Designing a Minibinder Against a Collagen-like Repeat Protein from Brevibacillus

The most distinctive residue at this site was a leucine on a short helix of the target, a greasy side chain offered to the binder amid much more polar company. Asparagines and serines in nearby loops offered hydrogen bonds, and a strand added a methionine and a second leucine. A binder here had to satisfy both kinds of surface at once.

The target was the collagen-like triple helix repeat-containing protein from Brevibacillus, and the binder was a 71-residue minibinder. Every structure discussed here is a model, and whether a swap raised, lowered or preserved binding was likewise judged by computation, not at the bench.

Target sequence: GPTGPTGDTGPTGPTGDTGPTGPAGVFSPSYGFFELSKTMLISSNEAIPFDITGPSHGGISQSDATTIRVTQGGDYSICFLVTVNPIRALQPDYIEVGLTINNKEIPGFKTSTVTANTDSTGTIQISREAIVTIPSNSTLQLRNLLNNAFTINSSSVSGVIIKIIKLN

Starting binder sequence: GITKEELKKKAEEFVKELKKKIKFDPEKINAKSPEFKEIKKEVEKFADKYAKKAGVDESELEVTLILMVLN

A model of the two together, with the target as the first chain:
């Protein structure tokens, strides 16, 4: 069915903590969750947009349709999942999606799948999780890394999610 | 506005006419081909014109049309 309307932007979380660390194990957390709830084409080397902002706090926010801003430097656990339908005429052999930080690919923070020519005609889900060090005031994008095009399939649930959690 | 059935009829005629206008080789076309870029541009124009009238999501209509042209 059709995707639901873009959800309300939640209240802006407080500015991330800039002072000393609070009591051990209890201080200002930093996290974000973003979704793409529309079925749409992702063209060659395009960044994937997010049209739903989930819970976010501590300097993690969306600065434009495709860009997530991370103000606090540190180590982050990041997980993304992408639900796609291949476009056979535009898919040579692979679909590959990965995270960029400040417009640079993170080696190893990408995932790919072979588009089978035998019996795979439907939806494919691919995901990746990693711990990455992010410099202060960085931008993140999830991008189509190849010269192809594919469709995000959001027909049942959001076809793309990304979860970002600061570890330290 | 128009009904979803009217949209389907308009989309089928649009795809038929687009295939006459823009010739491409199914074995050679890819995401960088001028033909695909032109197909995408025409599909975006159609979806911009009709999606709201039919109460459907513009990006979903665009995807549907591209698949109808290329599949």
């Amino acid at each position: 069915g059709p995707t639901g309307p873009t959800g309300d932007t939640g209240p802006t979380g407080p500015t991330g903590d800039t002072g000393p660390t609070g009591p051990a194990g209890v201080f200002s957390p930093s996290y974000g969750f973003f979704e793409l709830s529309k079925t749409m084409l992702i063209s060659s080397n395009e960044a994937i947009p997010f049209d739903i902002t989930g819970p976010s706090h501590g300097g993690i926010s969306q600065s434009d349709a495709t860009t997530i801003r991370v103000t606090q430097g540190g180590d982050y656990s990041i997980c993304f999942l992408v639900t796609v339908n291949p476009i056979r005429a535009l898919q040579p052999d692979y679909i590959e999606v990965g995270l960029t930080i400040n417009n640079k690919e993170i080696p190893g923070f990408k995932t790919s799948t072979v588009t089978a020519n035998t019996d795979s005609t439907g939806t494919i889900q691919i995901s990746r999780e990693a711990i990455v060090t992010i410099p202060s005031n960085s931008t993140l994008q999830l991008r189509n890394l190849l010269n192809n095009a594919f469709t995000i399939n959001s027909s049942s649930v959001s076809g793309v999610i990304i979860k970002i959690i600061k570890l330290n | 506005g128009i009904t979803k059935e009217e949209l389907k009829k308009k989309a089928e005629e649009f795809v038929k006419e687009l295939k006459k206008k823009i010739k491409f080789d199914p074995e050679k076309i890819n995401a960088k081909s001028p033909e695909f870029k032109e197909i995408k541009k025409e599909v975006e124009k159609f979806a911009d014109k009709y999606a709201k009238k039919a109460g459907v999501d513009e990006s979903e209509l665009e995807v549907t049309l591209i698949l109808m042209v290329l599949n």

The distinctive leucine is the target's L90. In the starting model, binder residues F36 (helix 2) and L70 (helix 3) both rested against it. Binder A31 and K32, in the loop before helix 2, lay against the target's N148 and N147. K40 on helix 2 covered the target's L41 and hydrogen-bonded to S43. On helix 3, the side chain of S59 hydrogen-bonded to the backbone of the target's T39, E60 sat beside T39, and V63 filled a patch made by T39, M40, L41 and T151.

Each round made two swaps at once, so neither can take the credit or blame alone unless another variant separates them. The starting design was the first "current lead".

Round 1 made the swaps I29F and K32R, both in the binder's loop before helix 2. Predicted binding to the target was lower, and the current lead stayed. I29 had only grazed the target's A89 and L90, while K32 had lain against N147. The model gave no trustworthy placement for the variant, so its new contacts cannot be read. Both swaps kept the general character of the side chain, and the old contacts do not explain the loss.

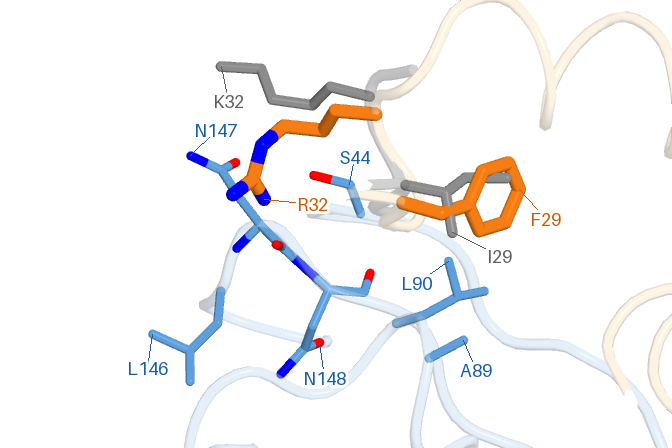
I29F and K32R laid onto the earlier design's pose, with the old side chains in gray, the new ones in orange and the target's S44, A89, L90, L146, N147 and N148 in blue. In every panel, a dashed line is a polar contact in that particular model; the text counts only contacts that most of the models share.

Round 2 tried E60P and L67A, both on helix 3. The pair was predicted to yield a binder that gripped the target less firmly than the current lead, which was kept. E60 had rested on the target's T39, and L67 had made slight contact with I87. No reliable pose came back. One plausible reason is that proline could not replace the long, charged side chain of E60.

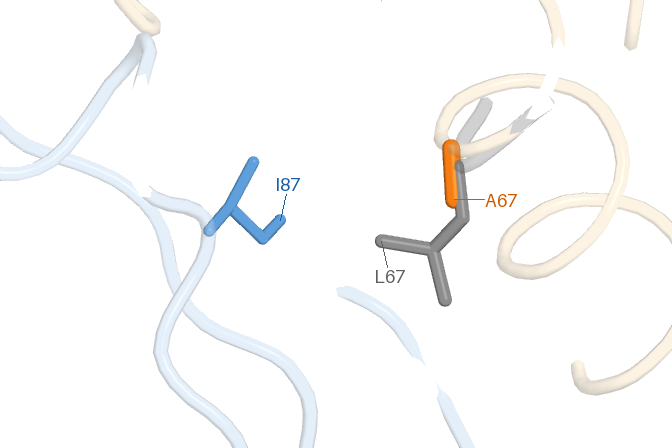
L67A laid onto the earlier design's pose, with the target's I87.

Round 3 paired S59A with E60L, neighbours on helix 3. The variant was predicted to rank below the current lead as a binder, so it was not carried forward. S59 had hydrogen-bonded through its side chain to the backbone of the target's T39 and had also touched M40. Alanine has no hydroxyl, so that bond could not be remade, which probably contributed. How L60 would have met T39 is unknown, since the new pose was unreliable.

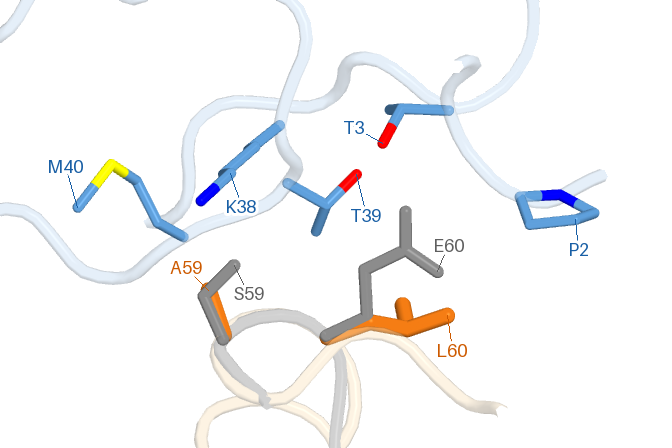
S59A and E60L laid onto the earlier design's pose, with the target's P2, T3, K38, T39 and M40.

Round 4 combined A31T, in the loop, with S59A again. In the prediction it behaved as a compromised binder, and the current lead stood. A31 had lain against the target's N148. The missing hydroxyl at position 59 is again a likely contributor, but with S59A present in both rounds, neither partner swap was tested cleanly. The model did not settle on a position for T31.

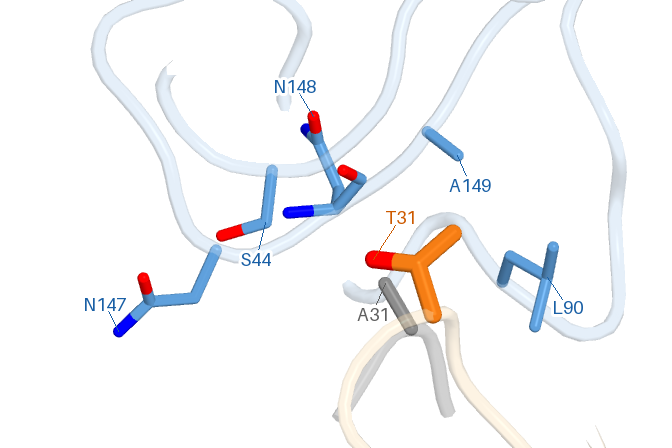
A31T laid onto the earlier design's pose, with the target's S44, L90, N147, N148 and A149.

Round 5 made S59P and V69A on helix 3. Measured against the current lead, the predicted binding outcome was a loss, and the lead was retained. V69 had no lasting contact with the target, whereas S59 had its hydrogen bond to T39. Proline's side chain, like alanine's, cannot make that bond, so position 59 is the likelier source of trouble. The variant's own contacts could not be assigned.

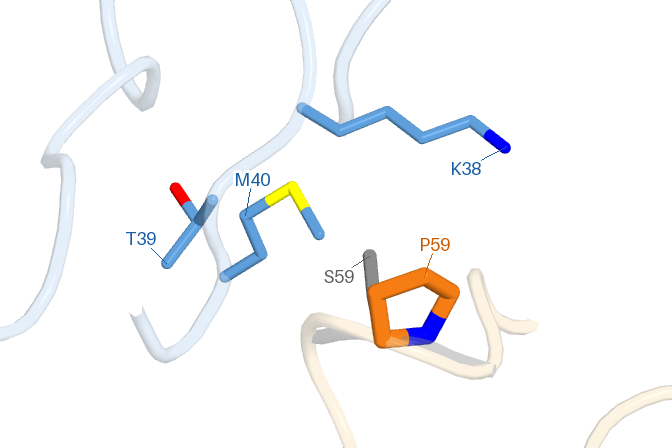
S59P laid onto the earlier design's pose, with the target's K38, T39 and M40.

Round 6 tried F36N on helix 2 and L67N on helix 3. Predicted binding was lower, and the current lead went on unchanged. F36 had covered the target's L90, while L67 had only brushed I87. Asparagine is smaller and polar, probably a poor partner for a leucine. No dependable pose was available to show where N36 went.

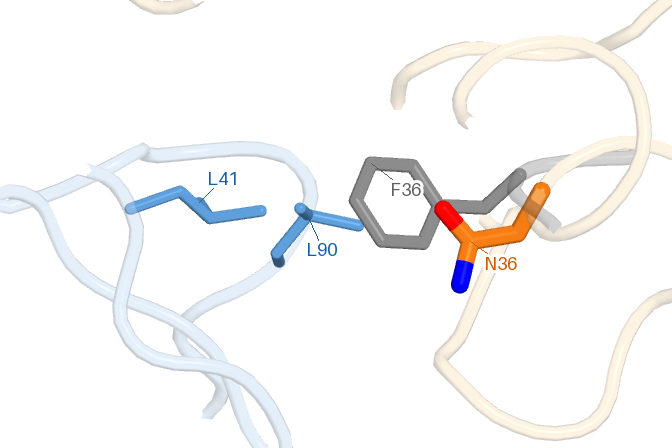
F36N laid onto the earlier design's pose, with the target's L41 and L90.

Round 7 paired A31P in the loop with L67V on helix 3. The model expected this binder to hold the target less firmly than the current lead, which was kept. The old contacts were A31 against the target's N148 and L67 lightly against I87. Neither contact accounts clearly for the result, and the variant's placement was too uncertain to help.

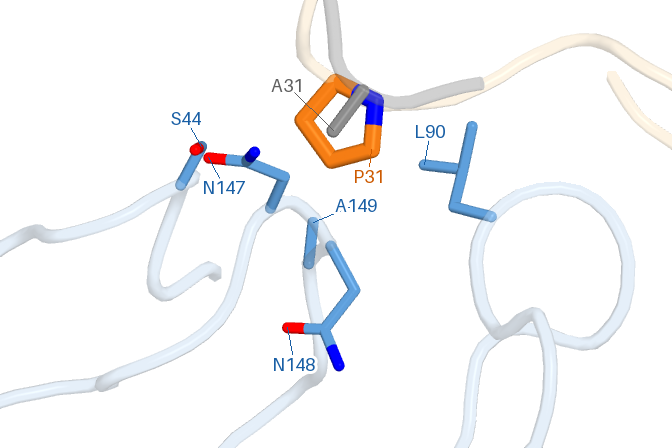
A31P laid onto the earlier design's pose, with the target's S44, L90, N147, N148 and A149.

Round 8 changed S59H and E60S on helix 3. The variant likely ranked below the current lead as a binder, and was set aside. Histidine can hydrogen-bond, but it is much bulkier than serine, and that size may not have suited the spot where S59 had met the target's T39 and M40. S60 was also shorter than the glutamate that had rested on T39. The prediction gave no firm view of either new side chain.

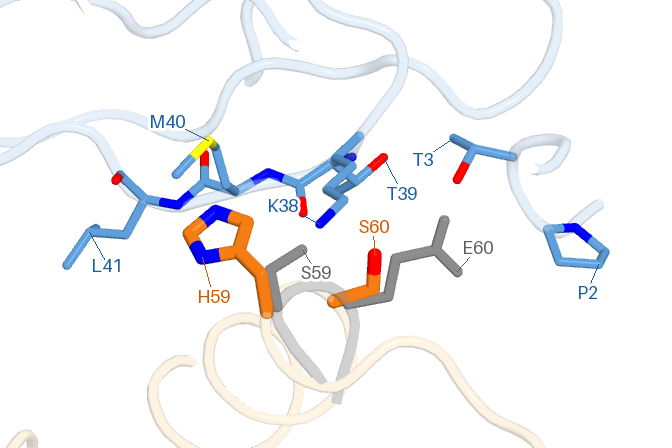
S59H and E60S laid onto the earlier design's pose, with the target's P2, T3, K38, T39, M40 and L41.

Round 9 made F36L on helix 2 and L70M on helix 3. By prediction this was a compromised binder, so the current lead remained. Both original residues had rested on the target's L90, and both replacements were still greasy. The loss of the broad aromatic ring at position 36 is a reasonable suspect, though L70M changed the same contact and cannot be cleared. The new arrangement was not resolved with confidence.

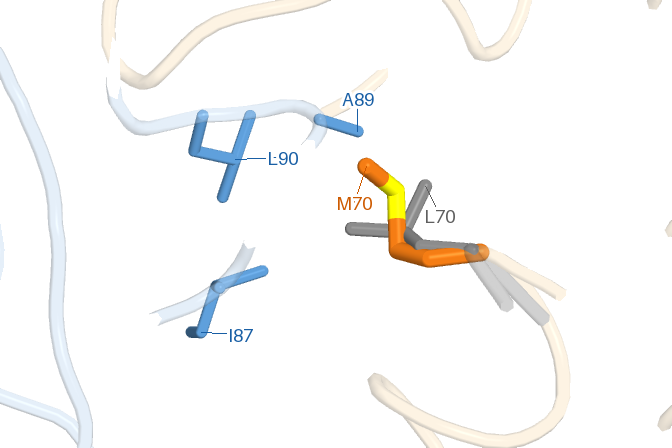
L70M laid onto the earlier design's pose, with the target's I87, A89 and L90.

Round 10 combined N30Y in the loop with E60I on helix 3. Against the current lead, the predicted outcome was a loss, and nothing was carried forward. N30 had barely reached the target's A89 and L90, while E60 had rested on T39. Isoleucine removed the charge at position 60, which may have hurt. What Y30 did remains open, because the pose could not be trusted.

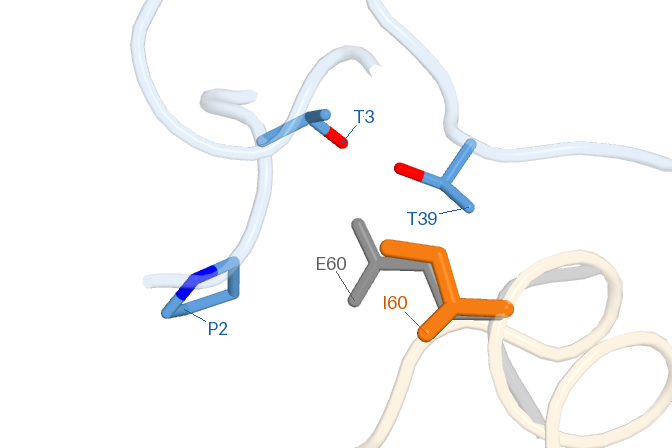
E60I laid onto the earlier design's pose, with the target's P2, T3 and T39.

Round 11 tried N30D in the loop and I66E on helix 3. Predicted binding to the target was lower, and the current lead held its place. I66 had lightly touched the target's L41. A charged glutamate facing a leucine is an unfavourable match, and that is the likeliest reason here. N30D, near A89 and L90, may have added to it, but the model offered no clear contacts for either.

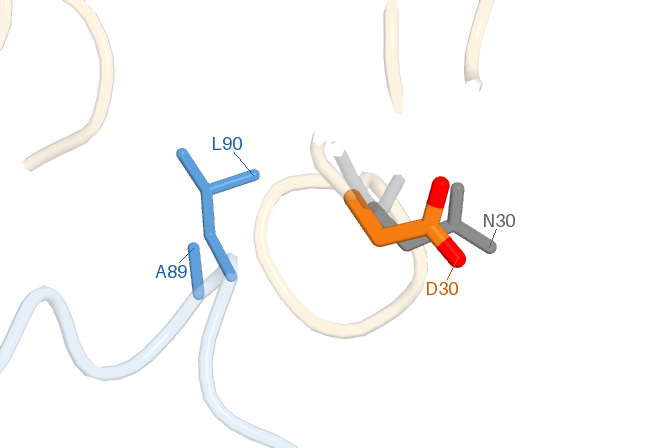
N30D laid onto the earlier design's pose, with the target's A89 and L90.

Round 12 made K40R on helix 2 and V63I on helix 3. The result was a binder predicted to grip less firmly than the current lead, which stayed. K40 had covered the target's L41 and hydrogen-bonded to S43, and V63 had filled the patch of T39, M40, L41 and T151. Both swaps were conservative, arginine keeping the charge and isoleucine the greasiness. The old contacts do not say which one mattered, and the new pose was unclear.

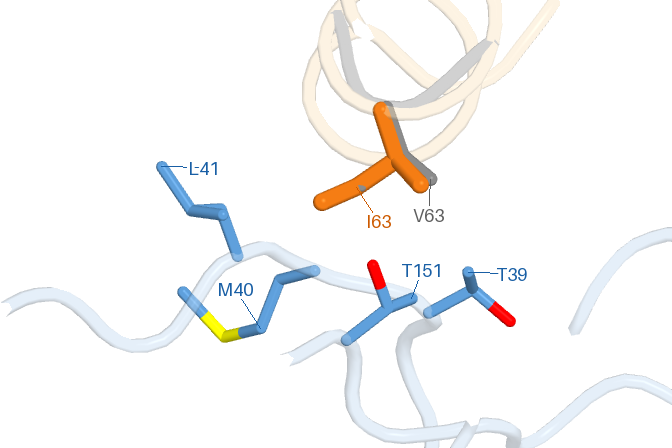
V63I laid onto the earlier design's pose, with the target's T39, M40, L41 and T151.

Round 13 tried A31D in the loop and E60R on helix 3. The variant was predicted to rank far above the current lead as a binder, and it became the new lead. Where A31 had only lain against the target's N148, the side chain of D31 hydrogen-bonded to S44 and to the backbone of S44 and A149, while its own backbone bonded to N148. R60 kept T39 and added S155. Aspartate's ability to hydrogen-bond, which alanine's side chain lacks, probably helped. Elsewhere, K32 exchanged its contact with N147 for a hydrogen bond to S44, L67 gained I87 and N71 gained R88, while V63 lost L41 and L70 lost L90.

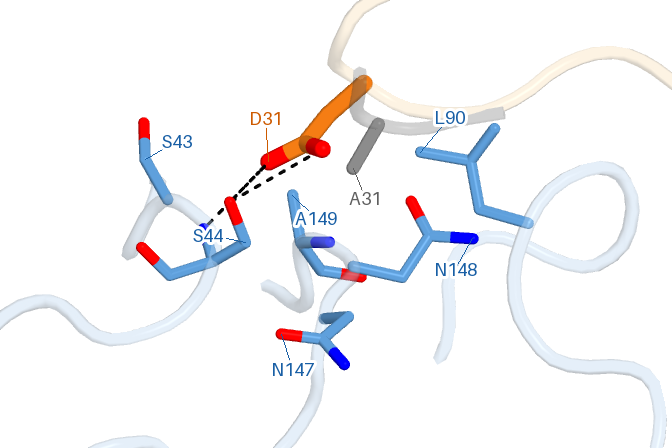
A31D, with the target's S43, S44, L90, N147, N148 and A149.

Round 14 made K8E on helix 1 and K32R in the loop, the latter already seen in round 1 beside I29F. In the prediction this was an improved binder, and it took over as the current lead. Residue 8 had no lasting contact with the target before or after. K32 had hydrogen-bonded to the target's S44; R32 instead bonded to the side chain and backbone of N147. Arginine can make several hydrogen bonds at once, which may explain the gain, though K8E was not tested separately.

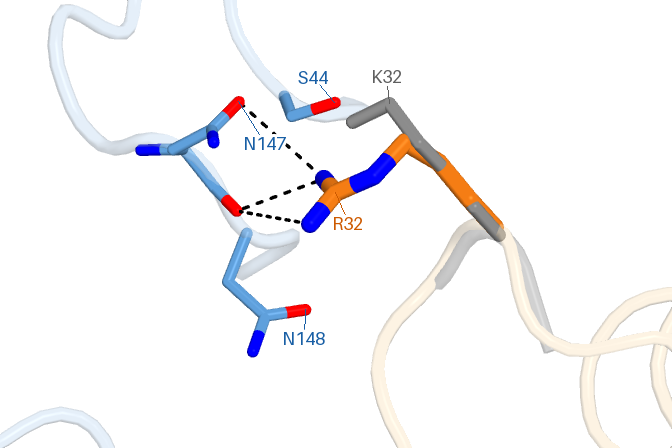
K32R, with the target's S44, N147 and N148.

Round 15 paired P26E with I29F, both in the loop. Set against the current lead, the predicted outcome was a gain, and the variant was carried forward. I29 and F29 both rested on the target's A89 and L90, but phenylalanine's larger aromatic surface may have covered them better. Residue 26 moved from a faint touch on A89 to a faint touch on Q91, and L67 picked up N85. I29F had been part of the losing pair in round 1, so its value seems to depend on the surroundings or on its partner.

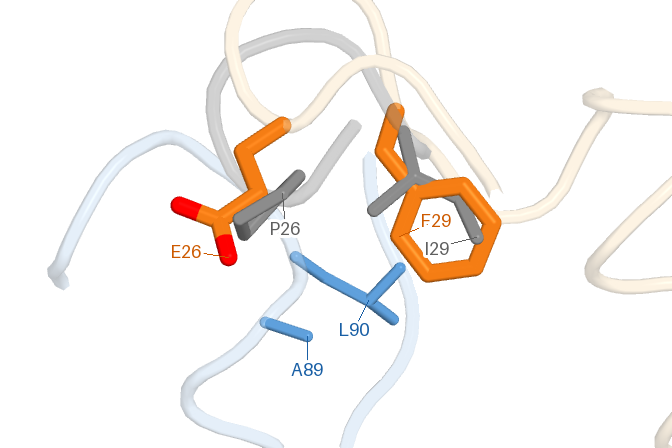
I29F and P26E, with the target's A89 and L90.

Round 16 tried D31E in the loop and T64D on helix 3. Predicted binding was steady, about level with the current lead, which was kept. E31 retained the acid and most of its hydrogen bonds, to the backbone of the target's S44 and A149 and from its own backbone to N148. It lost the bond to the side chain of S44, as did R32, while the backbone of E26 gained one to Q91. The shared negative charge probably accounts for the near-equivalence. Residue 64 had no steady contact either way.

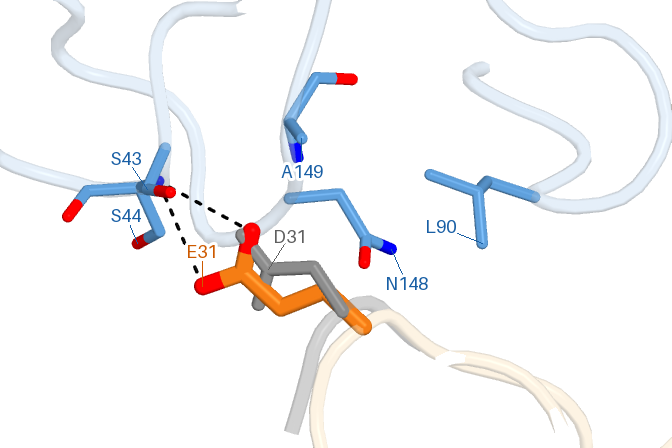
D31E, with the target's S43, S44, L90, N148 and A149.

Round 17 combined E27K in the loop with L67S on helix 3. The prediction was a binder that gripped the target more firmly than the current lead, and it became the new one. L67 had rested on the target's N85 and I87, and S67 let both go. K27 only grazed Q91. Meanwhile S59 touched M40, and the backbone of R60 hydrogen-bonded to that of T39. These shifts fit a gain but do not show which swap caused it.

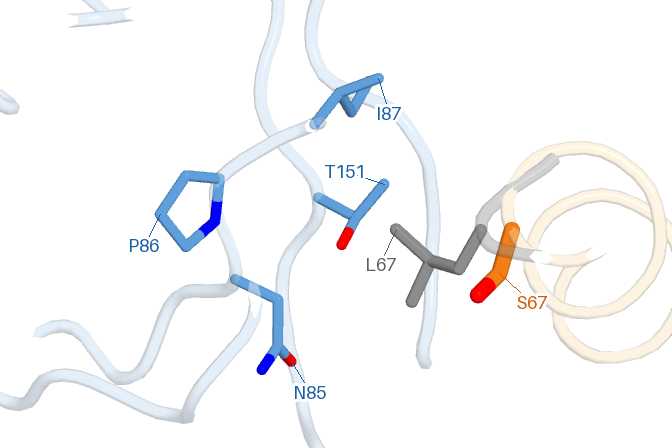
L67S, with the target's N85, P86, I87 and T151.

Round 18 made F29T and N30Q, side by side in the loop. The variant likely ranked far below the current lead as a binder, and was dropped. F29 had rested on the target's A89 and L90, and N30 had lightly touched L90 and N148. Threonine is smaller and has no aromatic ring, so lost greasy cover is the probable reason. N30Q could have contributed too, and the pose was too uncertain to tell.

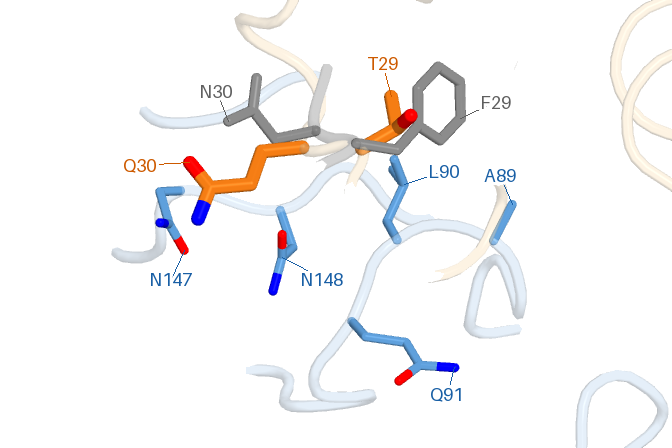
F29T and N30Q, with the target's A89, L90, Q91, N147 and N148.

Round 19 tried R32A in the loop and F36I on helix 2. By prediction it was a badly compromised binder, and the current lead stayed. R32 had hydrogen-bonded to the target's S44 and to the side chain and backbone of N147, and alanine's side chain can make no such bonds. F36 had covered L41 and L90, and isoleucine lacks its ring. Either loss could have been costly; the pair does not separate them.

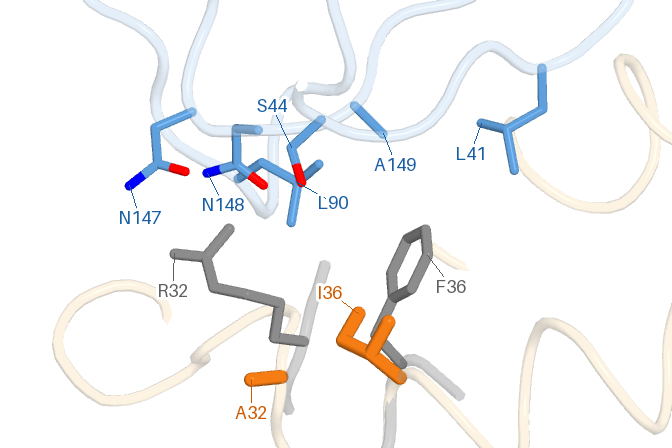
F36I and R32A laid onto the earlier design's pose, with the target's L41, S44, L90, N147, N148 and A149.

The best design overall was therefore the one from round 17. It differed from the start by K8E, P26E, E27K, I29F, A31D, K32R, E60R and L67S, and it was predicted to bind far better than the starting design.

Final binder sequence: GITKEELEKKAEEFVKELKKKIKFDEKKFNDRSPEFKEIKKEVEKFADKYAKKAGVDESRLEVTLISMVLN

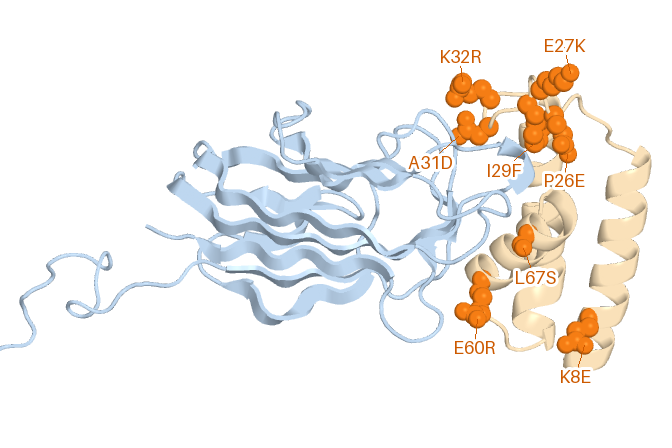
The whole final complex, with the target in pale blue, the binder in pale orange and the side chains that differ from the start as orange spheres.

What, then, do the predictions favor against this target? They favor a loop that pairs greasy and polar contacts. At binder position 29, phenylalanine suited the target's A89 and L90 once the neighbouring loop had changed, and the pair containing threonine did badly. At 31, an acid served the target's S44, N148 and A149, with aspartate and glutamate nearly equal. At 32, arginine suited S44 and N147, though K32R did not help in its first setting.

On helix 2, phenylalanine at 36 was the best choice against L41 and L90; asparagine, leucine and isoleucine all appeared in losing pairs. Lysine at 40 was worth keeping, since the only alternative, arginine, came in a losing pair.

On helix 3, the predictions favor a small hydroxyl side chain at 59 for T39, and arginine at 60 beside T39 and S155. Alanine, proline and histidine at 59, and proline, leucine, serine and isoleucine at 60, all came in losing pairs. Valine at 63, isoleucine at 66 and leucine at 70 supplied greasy cover, and no swap tried there helped. Position 67 was less demanding, since serine was accepted there without touching the target.

The things to avoid are polar replacements for the greasy residues facing L41 and L90, and the loss of hydrogen-bonding side chains opposite S44, N147 and T39. Because the swaps came in pairs, these are leanings, not proofs. The final model also showed F24 against A89, D57 in a salt bridge with K38, and N71 hydrogen-bonded to the backbone of R88. None of those three binder positions was varied, so their importance remains open.